Client: The target is an HU family DNA-binding protein from Microvirga massiliensis, with this sequence: MNKNDLIESLAEEFELTKTYARDLVDRVFEKIMEAANSGEEVALFGFGRFKVVERGARTGRNPQTGETVKIPARKVLKFEAAKALKESLNPKRRPRRKAA

The starting design is a 65-residue minibinder: MSEKTIRIIRRIARRAIRRLKEQGFSDRNTRILAYLLGLIGAWATGMPEIAEIFREVIREEMENQ

Structure prediction before any mutation:
């Protein structure tokens, strides 16, 4: 399921135009991204939370010059489902499997 | 989906509806926003059944009041 599927489901359920439904969905995701970019954790009503994790800086190589090129540290958005929900759905899975 | 998981999801839905009402949203907008939360939860967890559960809870909480 992708963002477009969310928009279509919302529009169909409430007989909204796709434009109106898209605006609602976009605004919600914008708020999540804004909070996460500021370093805050965004709780999703007991499902879990969105948080920003940092990927460490890395070095690469410029193939034309052979010079070391710095790849800066960057932040990525990660969703972490609430532990109770995860365990209820996948009792055989360990928490943090995807984090490894 | 286990009954425990369904109960957890139903509780989340009821709480979301109450919180939206506390913020002053109309009944229609409360239904829309609550269902959108269910869709986002289904997307984020990979469990499409969550959206259907939210739809049922919204109907129960908003139509039987």

Where do they meet?

Consultant: The binder's second helix lies along a largely hydrophobic target surface that includes L6, L10, F14, F29 and L44. Its first helix reaches target F45, F47 and S88, and its third meets target F47 and E13. All structures and outcomes here are computed predictions, not measurements. Each mutant carries substitutions in the binder and is compared with the template, the best design so far.

Client: Should I to V at position 12, A to Q at position 16 and A to P at position 42 make binding worse?

Consultant: Yes, it is predicted to be worse, and the mutant has no reliable placement. In the template, I12 covers target F45, G46 and F47, and A16 rests against F45. Valine shortens the first side chain, glutamine may crowd the second site, and proline could disrupt the second helix.

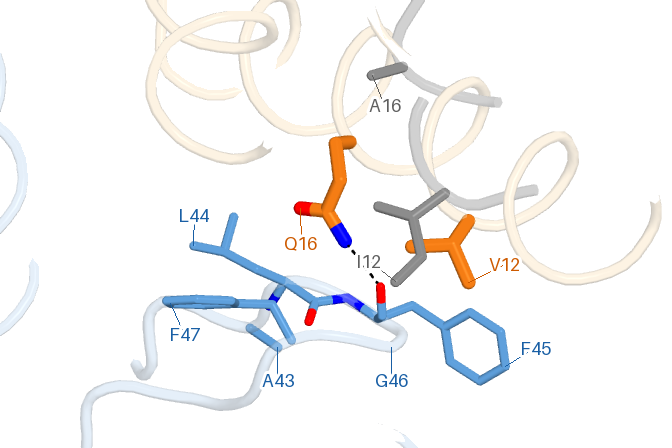
I to V at position 12 and A to Q at position 16 near target F45, G46 and F47, with old side chains gray, new ones orange and target residues blue. Here and below, any dashes link polar atoms that lie close in one sampled model; only those that persist from model to model count as bonds in the text.

Client: Is a mutant with R to H at position 28, I to L at position 32 and A to G at position 44 predicted to outperform the template?

Consultant: No, it is predicted to underperform, with its position unresolved. Binder R28 hydrogen-bonds to the backbone of target F14, which histidine may not reach. Leucine reshapes the contact with target L10, F14 and L16, while glycine removes the methyl group that meets target F79.

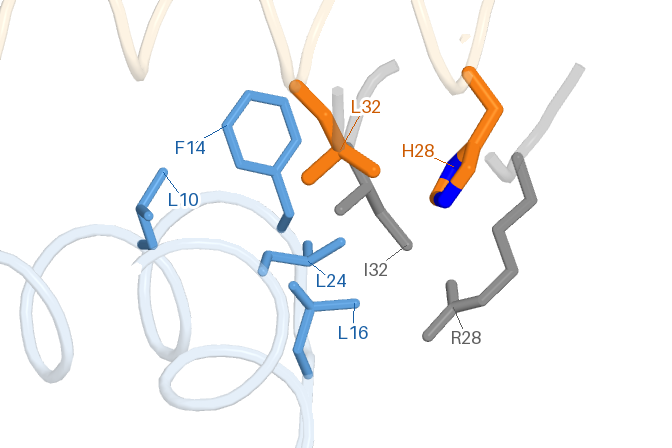
I to L at position 32 and R to H at position 28 near target L10, F14 and L16.

Client: Would you expect I to L at position 12, G to A at position 41 and M to N at position 47 to help?

Consultant: No, predicted engagement is about the same. Binder L12 keeps target G46 and F47 but loses F45, A41 now rests on target F47, and N47 still meets target L89. Elsewhere, new hydrophobic contacts may offset losses, including the hydrogen bond from binder T5 to the side chain of target S88. The template stays.

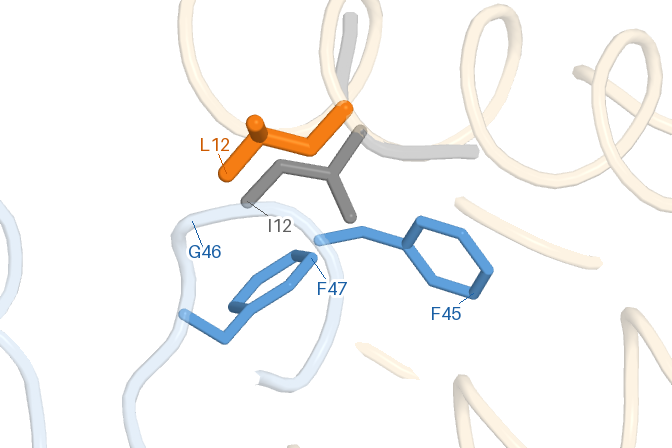
I to L at position 12 beside target F45, G46 and F47.

Client: Which way does predicted binding move with I to W at position 32, L to Q at position 39 and I to V at position 50?

Consultant: Downward, and no clear arrangement emerges. Tryptophan may be too bulky beside target L10, F14 and L16. Glutamine puts a polar group where binder L39 meets target L6, S9 and L10, and valine offers target F47 less surface.

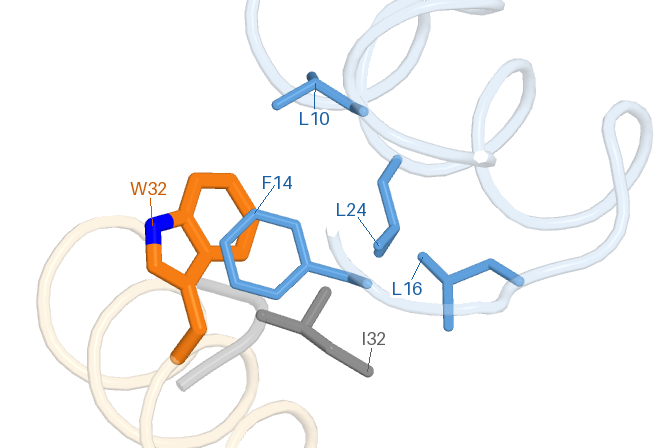
I to W at position 32 near target L10, F14, L16 and L24.

Client: Should R to L at position 31, I to Q at position 40 and W to Y at position 43 weaken binding?

Consultant: Yes, the prediction is worse, with uncertain docking. Binder R31 lies against target F14, and I40 against target L44, a poor neighbour for an amide. Binder W43 spans target M1, N2, L6, F29 and F50 and hydrogen-bonds to the M1 backbone, a fit that tyrosine may not reproduce.

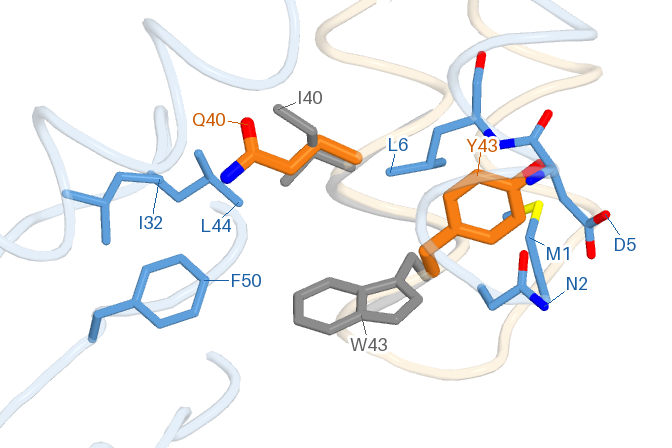
W to Y at position 43 and I to Q at position 40, overlaid on the template's pose near target M1, L6, L44 and F50.

Client: Do I to Q at position 12, R to M at position 31 and I to M at position 40 give better predicted binding?

Consultant: No, modelled binding is poorer and the placement is doubtful. Glutamine brings polarity to the patch around target F45 and F47. The methionines could supply nonpolar surface to target F14 and L44, but their individual effects are hidden in the combination.

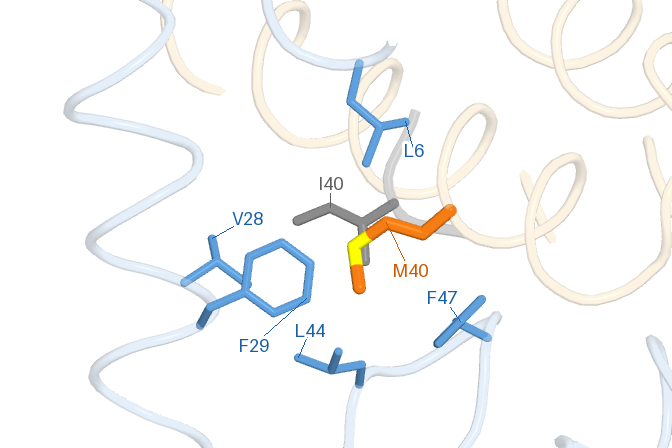
I to M at position 40 among target L6, V28, F29, L44 and F47.

Client: Would you expect help from R to Y at position 28, L to Q at position 36 and L to T at position 37?

Consultant: No, they should hinder engagement, and the prediction settles on no dependable complex. Binder L36 sits against target L10, L24 and V25, where burying an amide is probably costly. Threonine has less reach toward target L44 and F45, and tyrosine may forfeit the bond to the target F14 backbone.

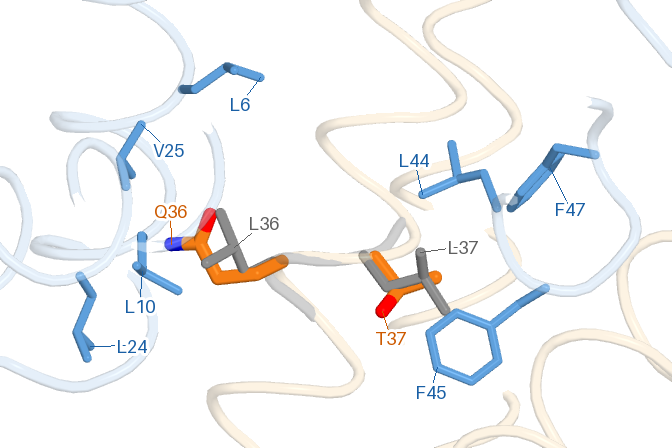
L to Q at position 36 and L to T at position 37, overlaid on the template's pose near target L10, L24, L44 and F45.

Client: What direction is predicted for I to V at position 12, L to I at position 39 and I to E at position 40?

Consultant: Predicted binding deteriorates, leaving the geometry unclear. Glutamate is a plausible culprit because it puts a charge where isoleucine meets target L44. However, the smaller valine near target F47 and the altered branching near target L6 and L10 could also contribute.

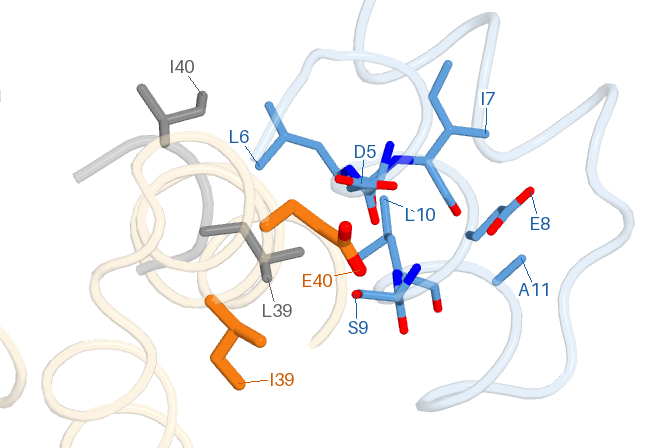
I to E at position 40 and L to I at position 39, overlaid on the template's pose near target L6, S9 and L10.

Client: Should a mutant with Y to H at position 35, L to F at position 39 and W to M at position 43 bind worse?

Consultant: Yes, worse in the prediction, with no trustworthy binding mode. Binder Y35 covers target L10, E13 and F14, and W43 reaches from target M1 to F50. Both replacements are smaller, while phenylalanine may overfill the space by target L6 and S9.

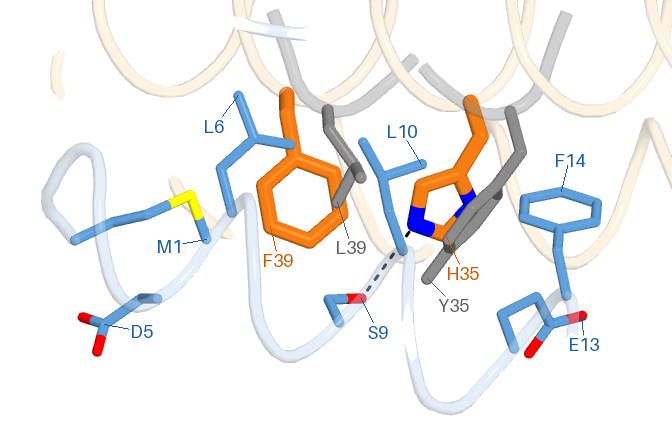
L to F at position 39 and Y to H at position 35 near target L6, S9, L10, E13 and F14.

Client: Are K to E at position 4, D to P at position 27 and L to N at position 37 predicted to beat the template?

Consultant: Yes, predicted binding is far better, and this mutant becomes the template. Binder L37 lay against target L44 and F45, whereas N37 hydrogen-bonds to the F45 backbone. An amide suits an available backbone group, even amid hydrophobic residues. Binder E4 only grazes target S88, as lysine did, and position 27 has no lasting target contact either way.

Elsewhere, binder Y35 gains a hydrogen bond to target S9, R15 meets target F45 and I40 reaches target V28, while I12 loses target F45 and T45 loses target F79. Asparagine is an attractive explanation, but its effect is not isolated.

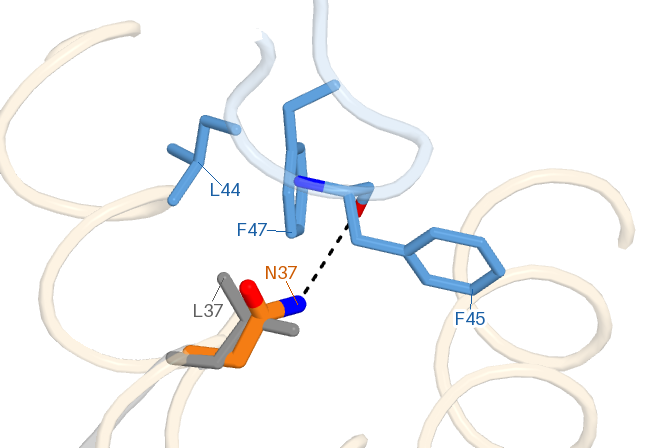
L to N at position 37 beside target L44, F45 and F47.

Client: Would you expect A to H at position 16, N to D at position 37 and G to S at position 41 to help?

Consultant: No, predicted engagement is far worse, without a credible placement. Aspartate is charged and cannot donate a hydrogen bond as asparagine can, which may matter at the target F45 backbone. Histidine and serine also add bulk near target F45 and F47, respectively.

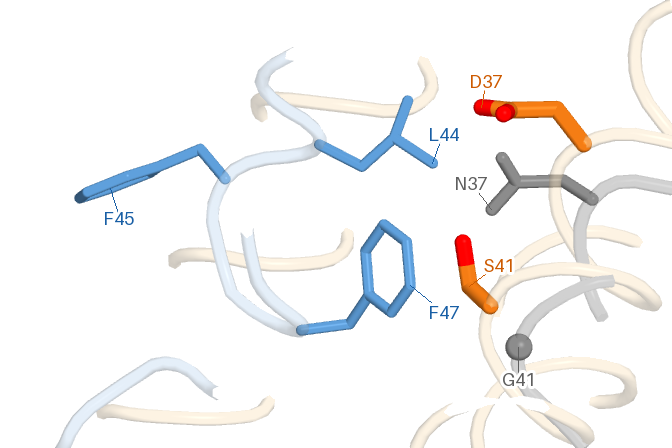
N to D at position 37 and G to S at position 41 near target L44, F45 and F47.

Client: Where does predicted binding go with S to M at position 2, I to T at position 32 and A to Y at position 44?

Consultant: Sharply downward, with the complex poorly defined. Binder A44 now nestles against target F50 and F79, probably leaving little room for tyrosine. Threonine offers target F14 less hydrophobic surface, while binder S2 only brushes target S88.

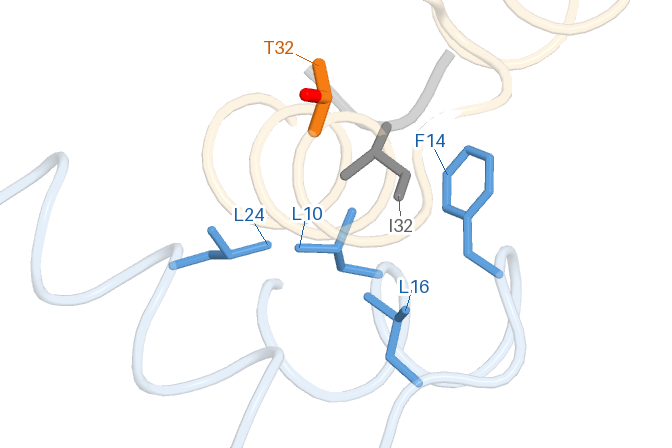
I to T at position 32, overlaid on the template's pose near target L10, F14 and L16.

Client: Should E to S at position 4, R to F at position 28 and M to V at position 47 make binding worse?

Consultant: Yes, far worse by prediction. Binder F28 leans on target L16 in place of arginine's hydrogen bond to the target F14 backbone. Binder S4 still grazes target S88, and V47 keeps target L89. The bond from binder Y35 to target S9 disappears, as do the contacts of R15 with target F45 and I40 with target V28. New contacts, including a hydrogen bond from binder N29 to target Y20, apparently fail to compensate.

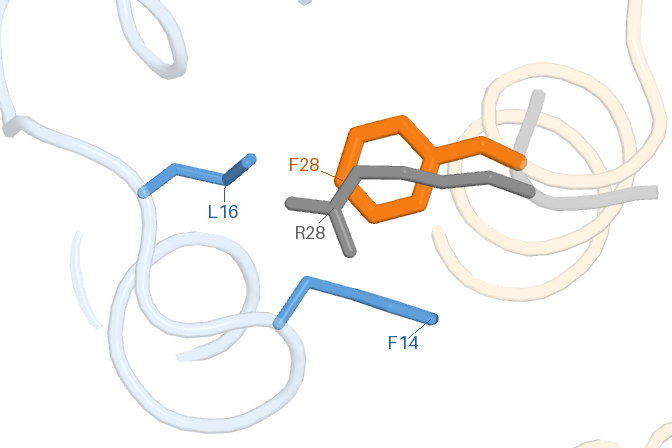
R to F at position 28 beside target F14 and L16.

Client: Do I to V at position 12, M to Q at position 47 and R to L at position 55 improve on the template in the prediction?

Consultant: No, the mutant is expected to underperform badly, and its orientation is uncertain. Binder R55 forms a salt bridge with target E13, which leucine cannot make. Valine trims the side chain facing target G46 and F47, and glutamine adds polarity beside target L89.

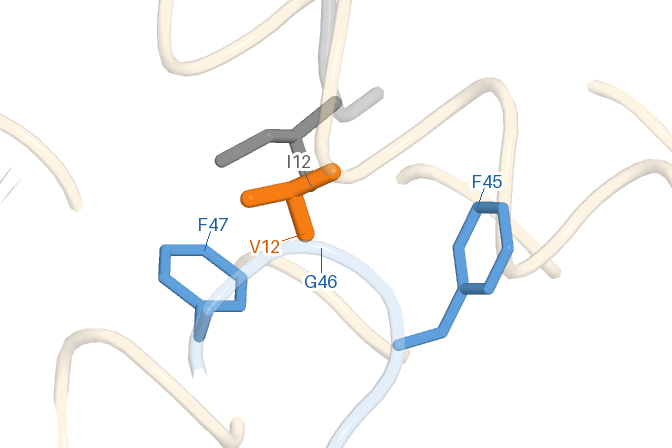
I to V at position 12, overlaid on the template's pose near target F45, G46 and F47.

Client: Would you expect R to E at position 31, P to A at position 48 and R to K at position 55 to aid engagement?

Consultant: No, they are predicted to hinder it greatly, with no firm docking. Glutamate reverses the charge beside target F14 and might be repelled by target E13. Lysine keeps its charge but may pair differently with E13. Binder P48 scarcely meets target M1, so any effect there could be structural.

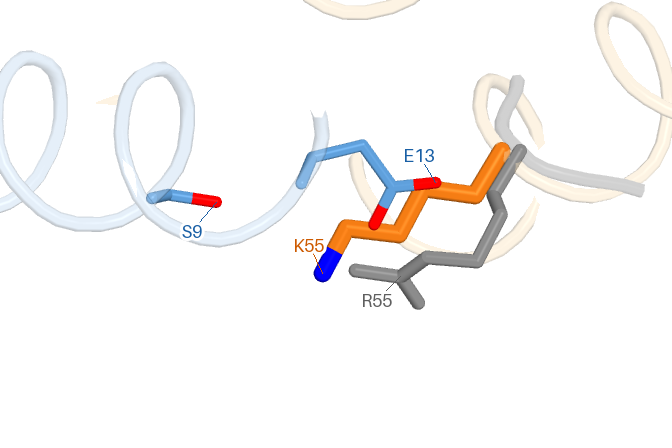
R to K at position 55, overlaid on the template's pose near target S9 and E13.

Client: What change in binding is predicted for R to M at position 31, N to L at position 37 and W to F at position 43?

Consultant: A steep decline, and the binder cannot be placed reliably. Restoring leucine removes the amide that bonds to the target F45 backbone. Phenylalanine offers target L6, F29 and F50 a smaller ring, and methionine removes the charge beside target F14. Their shares cannot be separated.

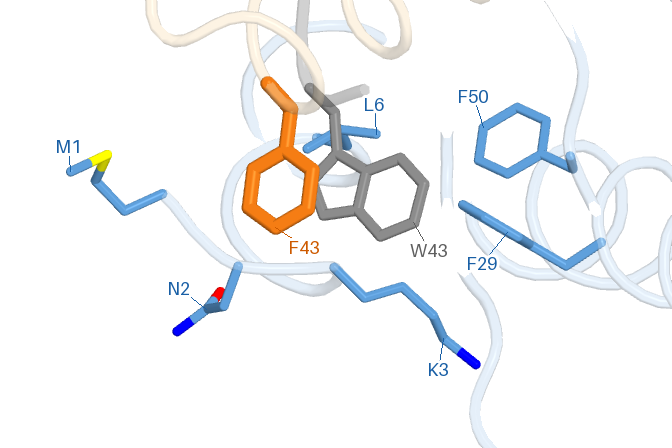
W to F at position 43 among target M1, L6, F29 and F50.

Client: Should I to V at position 8, R to F at position 19 and A to V at position 34 weaken binding?

Consultant: No, predicted binding is far better, so all these substitutions are kept. Binder V8 retains isoleucine's contact with target A84 and adds L85. Binder F19 meets target F45 as arginine did, plausibly benefiting from ring-to-ring packing. Position 34 has no persistent target contact before or after, and binder W43 loses target N2. These modest changes only partly explain so large a gain.

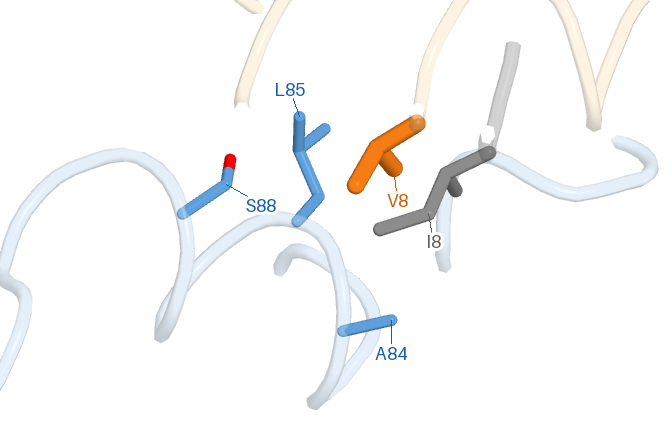
I to V at position 8 beside target A84, L85 and S88.

Client: Which design is best overall?

Consultant: That last mutant, which adds E4, V8, F19, P27, V34 and N37 to the starting design. Its modelled interface is confident and its predicted binding is far better than the start's. Its sequence is: MSEETIRVIRRIARRAIRFLKEQGFSPRNTRILVYLNGLIGAWATGMPEIAEIFREVIREEMENQ

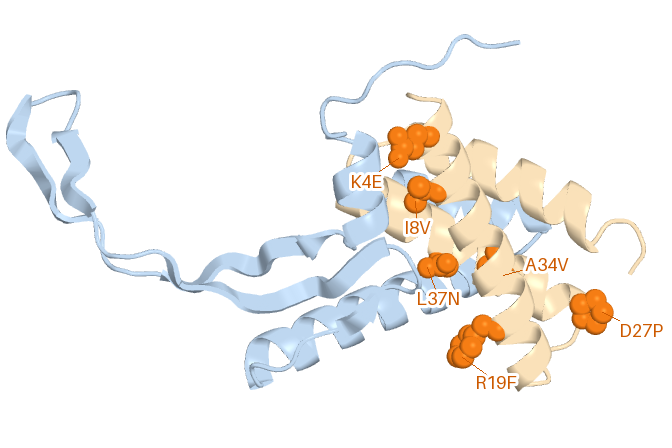
The final complex, with the target pale blue, the binder pale orange and side chains that differ from the start as orange spheres.

Client: What does this target want from a binder?

Consultant: The predictions favor a hydrophobic second helix, with binder L36, L39, I40 and the large W43 ring covering target L6, L10, V28 and F29, and a small A44 against target F50 and F79. Binder V8, I12, A16, F19, I50 and F54 supply nonpolar surface to target A84, L85, F45 and F47.

They also favor well-placed polar partners: binder N37 and R28 for the target F45 and F14 backbones, Y35 for target S9, T5 for target S88 and R55 for target E13.

They suggest avoiding polar or charged side chains at binder positions 36, 39 and 40, smaller ones at 43, bulk at 16 and 44, and the loss of those polar partners. Since the substitutions always come in groups, each single-position preference remains an inference.